Target, a DUF2294 family protein from the Terrabacteria group: MWRYVMPAMVEHQQSEEQSPARELVEAGGGRMPHEPGGSVRTALANAMVGMKKQFYGRGPTAAKAWILDDYVFVAMEGGLTRNEETLLADGKNDLVRSYRLSFQETVGETVTAAVEEILGRRVLTYHSQIVFDPPRTFEIFVLEPEAG

Starting design, a 94-residue minibinder: MKLVKIYVKAESPKVTLESIERFKKQVEKAVGKPLKMEVKKDEKSKDTFLLVMPKKSIRLMLKAMLGIDPPDKVLLKFAAIFLAFQLDSEIEIE

The site lay on the target's β-strands, where Trp66, Leu68, Tyr71, Phe73, Val131, Phe138 and Ile140 formed a hydrophobic surface, with Asp69 and Arg136 offering charged partners. The binder covered it with its second and third helices and the loop between them. All structures and outcomes described here were computed from modelled complexes, not measured. Each trial edited the binder of the best design so far, called the reference.

## Trial 1: L66A+I93V

Binder Leu66, in helix 2, packed against target Phe73 and Phe138, while Ile93, in binder strand 4, had no lasting contact. Predicted binding was far weaker with the two edits. Ala66 only grazed target His127 and Ile140, Val93 made a backbone hydrogen bond with target Trp2, and the binder shifted. Lost leucine packing was the likelier cause, though neither edit was tested alone.

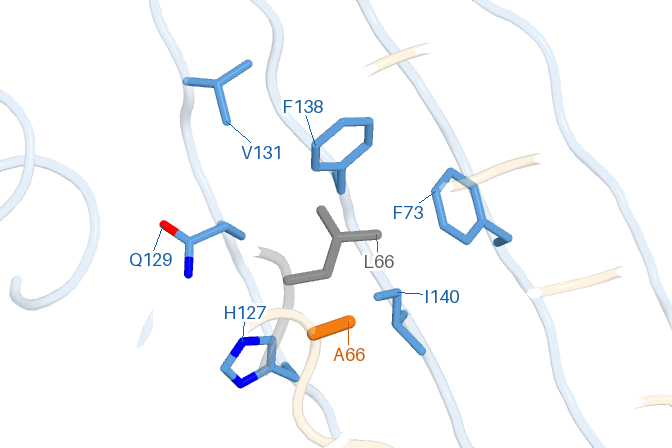
L66A near target Phe73, Phe138 and Ile140, with the old side chain gray, the new one orange and target residues blue. Each close-up shows one of several predicted models, with close polar atoms joined by dashes; the text goes by what most predictions agree on, which may be fewer bonds.

## Trial 2: E11Y

Glu11 sat in a binder loop without a steady partner. With tyrosine there, predicted affinity decreased. Tyr11 touched target Ala8 and hydrogen-bonded to the backbone of target Met6, but the salt bridge from binder Asp88 to target Arg136 disappeared. The new contacts may not have repaid the disturbance elsewhere.

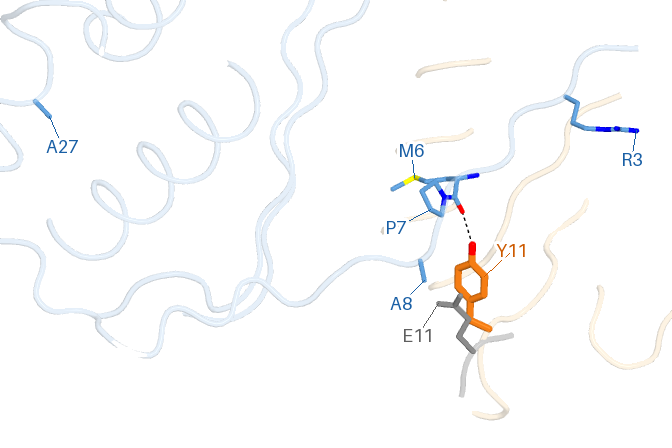
E11Y near target Met6, Pro7 and Ala8.

## Trial 3: F85L

Phe85, in binder helix 3, rested on target Ala75 and Phe138, and its backbone hydrogen-bonded to target Arg136. Leucine gave stronger predicted binding, and this design became the reference. Leu85 kept the hydrogen bond and packed against target Met9, Trp66, Arg136 and Phe138. Binder Gln86 gained a hydrogen bond to Arg136, and binder Lys29 a salt bridge to target Asp94. A smaller aliphatic side chain probably fitted here more easily than a rigid ring.

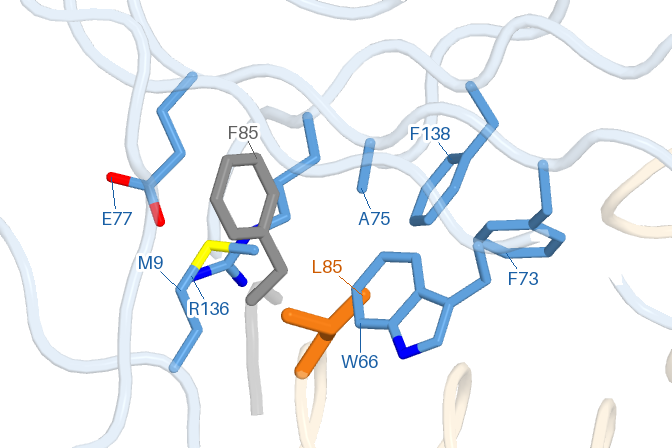
F85L among target Met9, Trp66, Ala75, Arg136 and Phe138.

## Trial 4: Q26M

Gln26, in binder helix 1, hydrogen-bonded to the backbone of target Phe132. Methionine left predicted affinity about the same and was not kept. Met26 lay against Phe132, so nonpolar contact may have offset the lost bond.

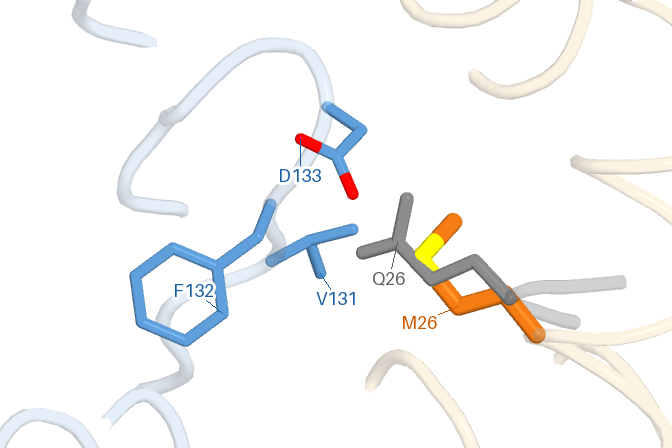
Q26M beside target Val131, Phe132 and Asp133.

## Trial 5: I81F

From helix 3, binder Ile81 contacted target Met6, Trp66 and Phe73. The phenylalanine variant was far inferior by the score. Phe81 still reached Trp66 and Phe73 but not Met6, and neighbouring binder Phe82 lost target Val131. The ring was probably too bulky to let the helix sit closely.

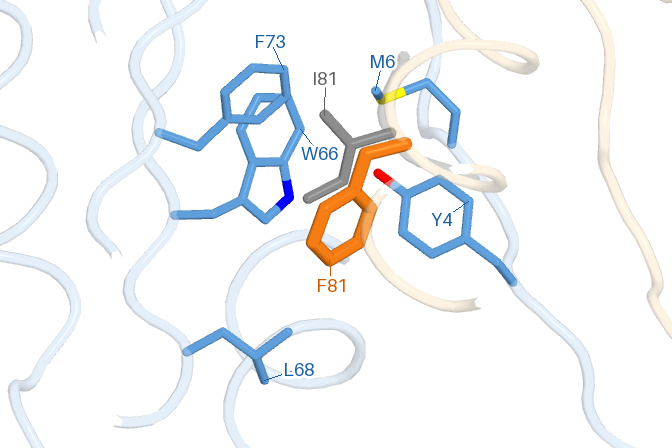
I81F with target Met6, Trp66 and Phe73.

## Trial 6: E92D

Glu92, in binder strand 4, lay against target Trp2 and Val5. Shortening it to aspartate made little difference to predicted binding, and the reference stood. Asp92 had no steady contact, which suggested that the glutamate's packing contributed little.

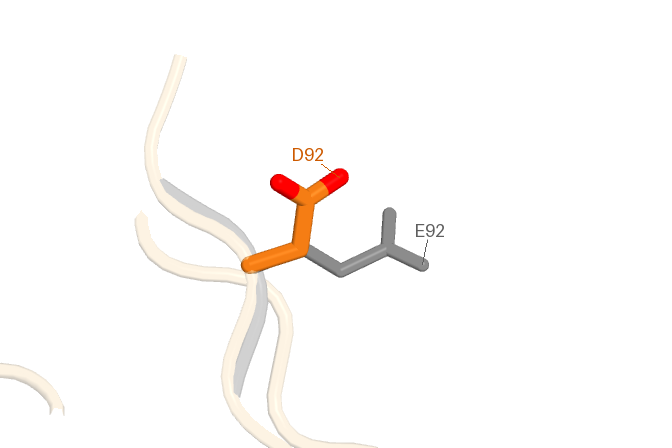
E92D, with the old binder laid onto the new pose and no target residue near enough to draw.

## Trial 7: K77R+E90D

Binder Lys77, in helix 3, touched target Tyr4 and Leu68, and binder Glu90, in strand 4, touched target Val5 and Pro7. The pair of edits was level with the reference by the score and was dropped. Arg77 met target Trp2 and Leu68, while Asp90 only brushed target Tyr4, Val5 and Met6. Both edits preserved charge, which may explain the tolerance.

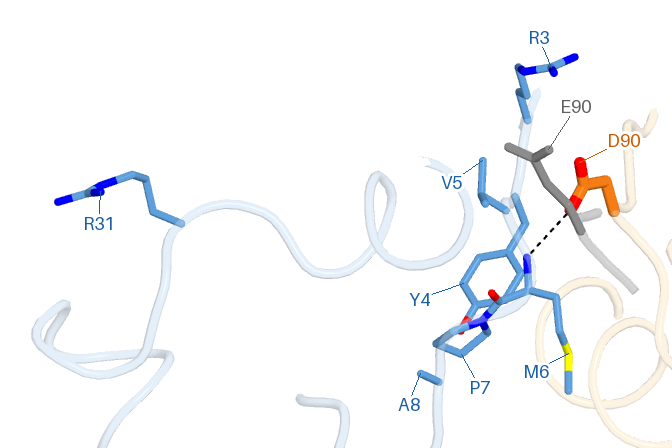
E90D beside target Tyr4, Val5, Met6 and Pro7.

## Trial 8: L85V+Q86N

Binder Leu85 contacted target Met9, Trp66, Arg136 and Phe138. Its helix neighbour Gln86 touched target Val131 and hydrogen-bonded to target Arg136 and the Pro134 backbone. Predicted affinity decreased when both were shortened. Val85 kept the leucine's partners and added target Ala75, whereas Asn86 lost both hydrogen bonds and touched only target Phe138. This pointed to asparagine's shorter reach, although that edit was not isolated.

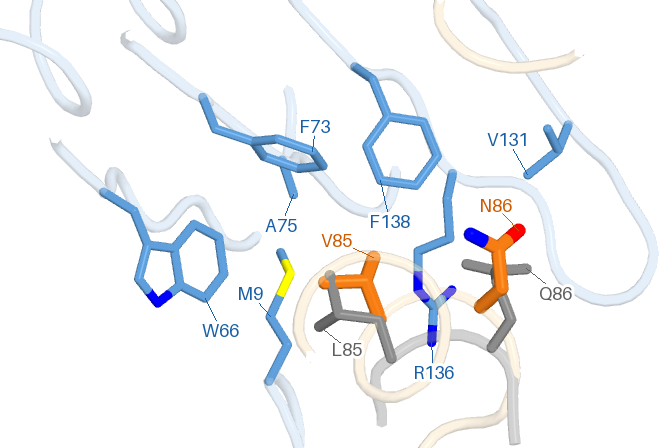
L85V+Q86N with target Trp66, Val131, Arg136 and Phe138.

## Trial 9: E92M

Methionine replaced binder Glu92, which packed against target Trp2 and Val5. Predicted binding was essentially unchanged, so glutamate stayed. Met92 held the same partners, implying that the negative charge mattered little.

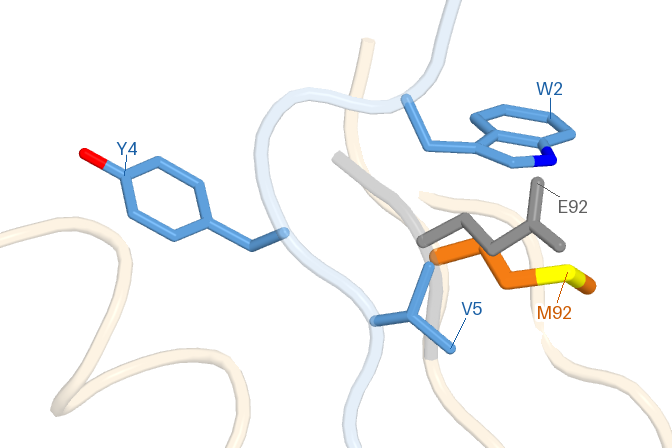
E92M near target Trp2, Tyr4 and Val5.

## Trial 10: I81V

This edit trimmed one carbon from binder Ile81, which sat on target Met6, Trp66 and Phe73. The result was weaker predicted binding. Val81 retained those partners, but binder Phe82 and Gln86 both lost target Val131. Together with I81F, this suggested a space closely matched to isoleucine.

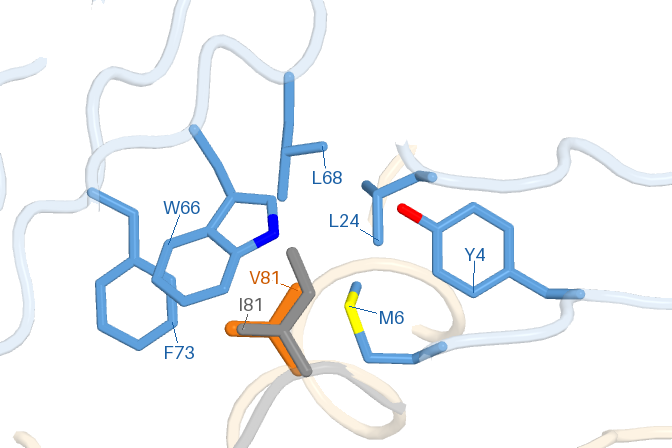
I81V with target Met6, Trp66, Leu68 and Phe73.

## Trial 11: V74I

Val74, in the binder loop before helix 3, touched only target Leu68. Predicted affinity increased with isoleucine, which joined F85L in the reference. Ile74 reached target Asp69 and Tyr71 as well as Leu68. The added carbon likely filled a gap while preserving the β-branched shape.

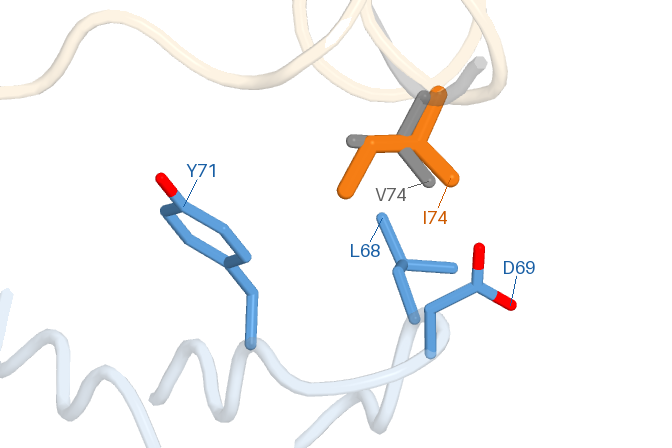
V74I beside target Leu68, Asp69 and Tyr71.

## Trial 12: P71M+E92Y

Binder Pro71, in the same loop, rested on target Tyr71, and binder Glu92 now touched target Val5. Predicted binding became far weaker. Met71 made only glancing contact with target Asp69, as did Tyr92 with target Tyr4 and Val5, and binder Ile74 lost target Leu68. Since position 92 had tolerated other edits, losing proline's packing and rigidity was the likelier cause, but the tyrosine could not be excluded.

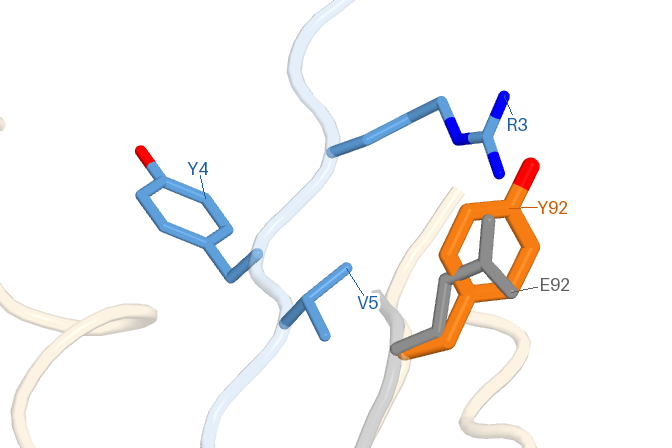
E92Y near target Arg3, Tyr4 and Val5.

## Trial 13: I74A

Binder Ile74 spanned target Leu68, Asp69 and Tyr71. Cutting it back to alanine greatly decreased predicted affinity. Ala74 made no lasting contact, and binder Ile68 and Lys73 lost their packing on target Tyr71 and Asp69, respectively. As with V74I, hydrophobic reach here appeared to anchor the loop.

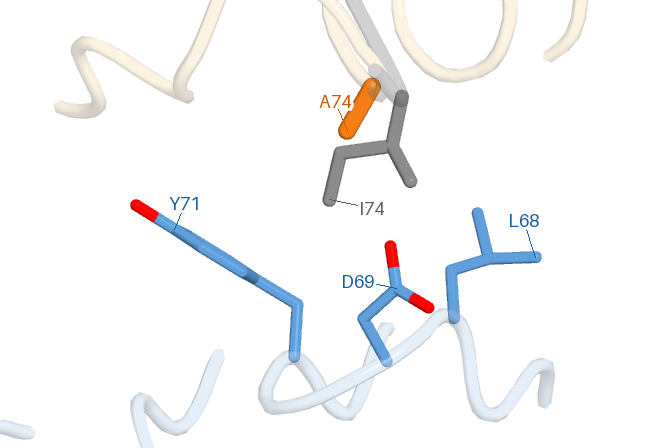
I74A beside target Leu68, Asp69 and Tyr71.

## Trial 14: L85A

In this reference, binder Leu85 lay against target Trp66, Arg136 and Phe138. Alanine was comparable by the score and was not adopted. Ala85 still touched Phe138 and made a backbone hydrogen bond to Arg136, while binder Arg22 gained a salt bridge to target Asp133. Bulk seemed unnecessary at position 85, though gains elsewhere may have masked a loss.

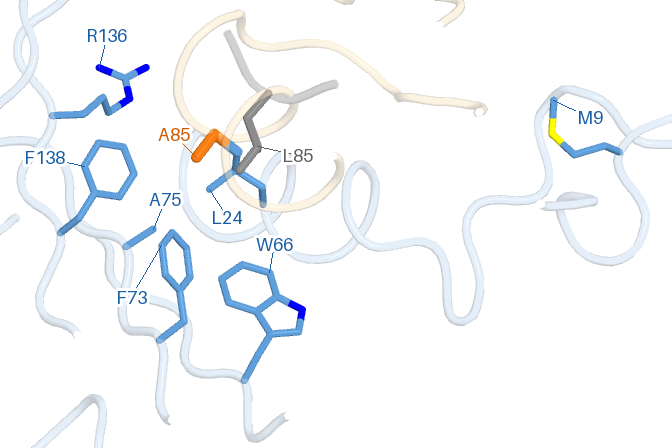
L85A among target Trp66, Ala75, Arg136 and Phe138.

## Trial 15: K77R

Binder Lys77, now only skimming target Leu68, was changed to arginine alone. Predicted affinity held steady, and lysine was retained. Arg77 packed against Leu68 and the binder shifted, but the closer contact brought no evident benefit.

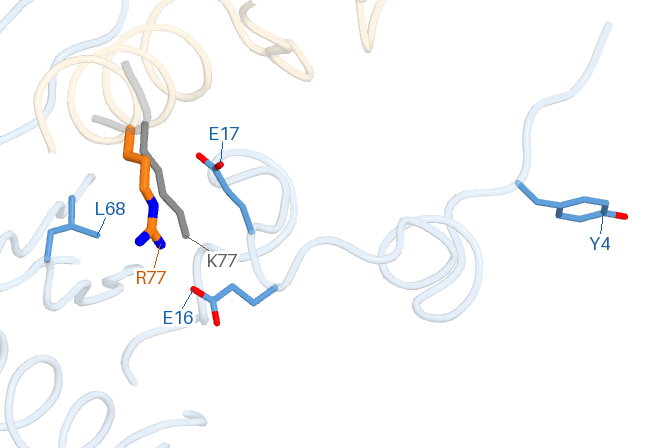
K77R near target Tyr4 and Leu68.

## Trial 16: K55R

Lys55, in binder helix 2, had no stable contact with the target. Predicted binding was similar with arginine, leaving the reference as it was. Arg55 also found no partner, as might be expected of a like-charged swap outside the interface.

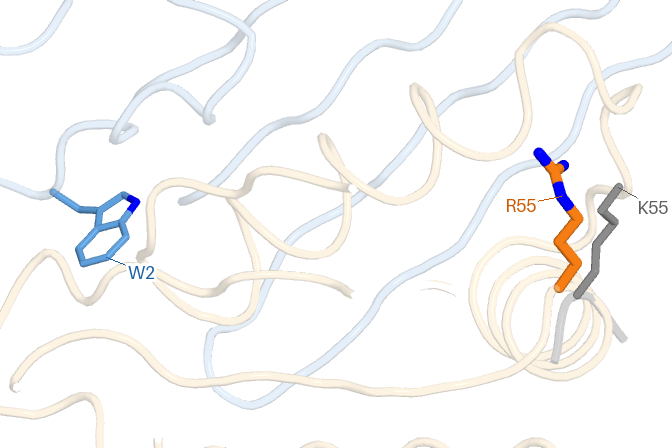
K55R with target Trp2.

## Trial 17: I93T

Binder Ile93 made no persistent contact from strand 4. The threonine variant roughly matched the reference by the score and was set aside. Thr93 did not engage the target either, which probably made its added polarity unimportant.

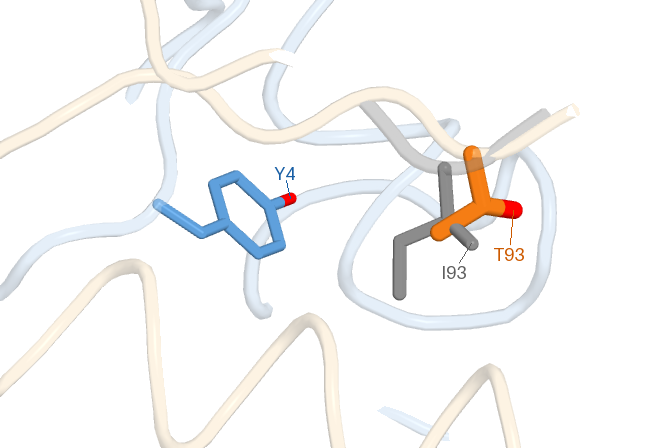
I93T with target Tyr4.

## Trial 18: K46P+L85V

Lys46 lay in a binder loop with no steady contact, while binder Leu85 touched target Trp66, Arg136 and Phe138. The combination was superior by the score and became the reference. Pro46 remained out of contact. Val85 added target Trp2 and Ala75, and salt bridges formed from binder Arg22 and Asp88 to target Asp133 and Arg136, respectively, although binder Gln86 lost its bond to Arg136. Valine may have seated the helix better, or proline may have stiffened its loop, but their contributions were not separated.

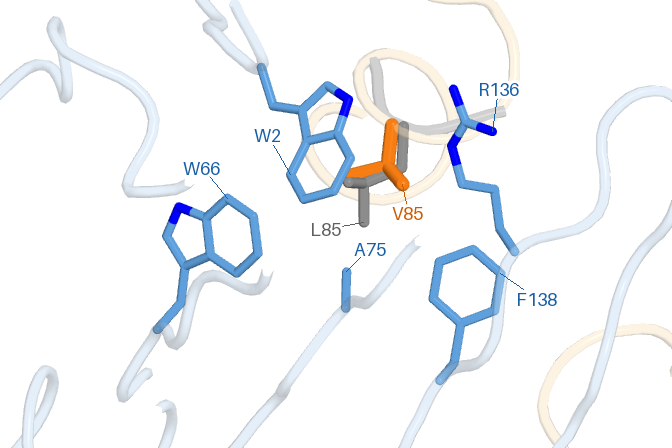
L85V among target Trp2, Trp66, Ala75, Arg136 and Phe138, with the old binder laid onto the new pose.

## Final design and target preferences

The best design came from trial 18 and carried K46P+V74I+F85V relative to the start. Its predicted binding was far stronger than the starting design's, and its interface was modelled with confidence.

Final sequence: MKLVKIYVKAESPKVTLESIERFKKQVEKAVGKPLKMEVKKDEKSPDTFLLVMPKKSIRLMLKAMLGIDPPDKILLKFAAIFLAVQLDSEIEIE

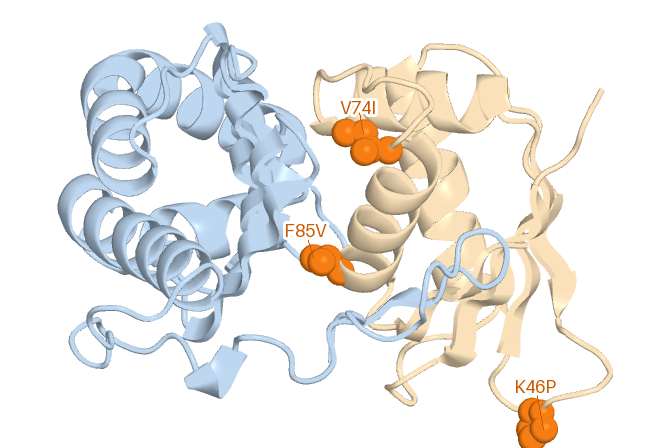
The final complex, with the target pale blue, the binder pale orange and side chains that differ from the start as orange spheres.

The predictions favored closely fitted hydrophobic side chains over the target's strands. Isoleucine was the best residue tried at binder position 74, against target Leu68 and Tyr71, and at position 81, against target Trp66 and Phe73. Binder position 85, near target Phe138, suited a small or medium aliphatic residue. Binder Ile68, Phe78 and Phe82 completed this surface but were never varied.

Paired edits gave less certain support for keeping binder Leu66 on target Phe73 and Phe138, binder Pro71 on target Tyr71, and binder Gln86 within hydrogen-bonding reach of the backbone at target Phe132 and Pro134. In the final model, binder strand 4 also paired with the target's N-terminal strand through backbone hydrogen bonds. Single edits at binder positions 26, 55, 77, 92 and 93 changed little.

The predictions disfavored phenylalanine at binder positions 81 and 85, shorter side chains at 74 and 81, and tyrosine at 11.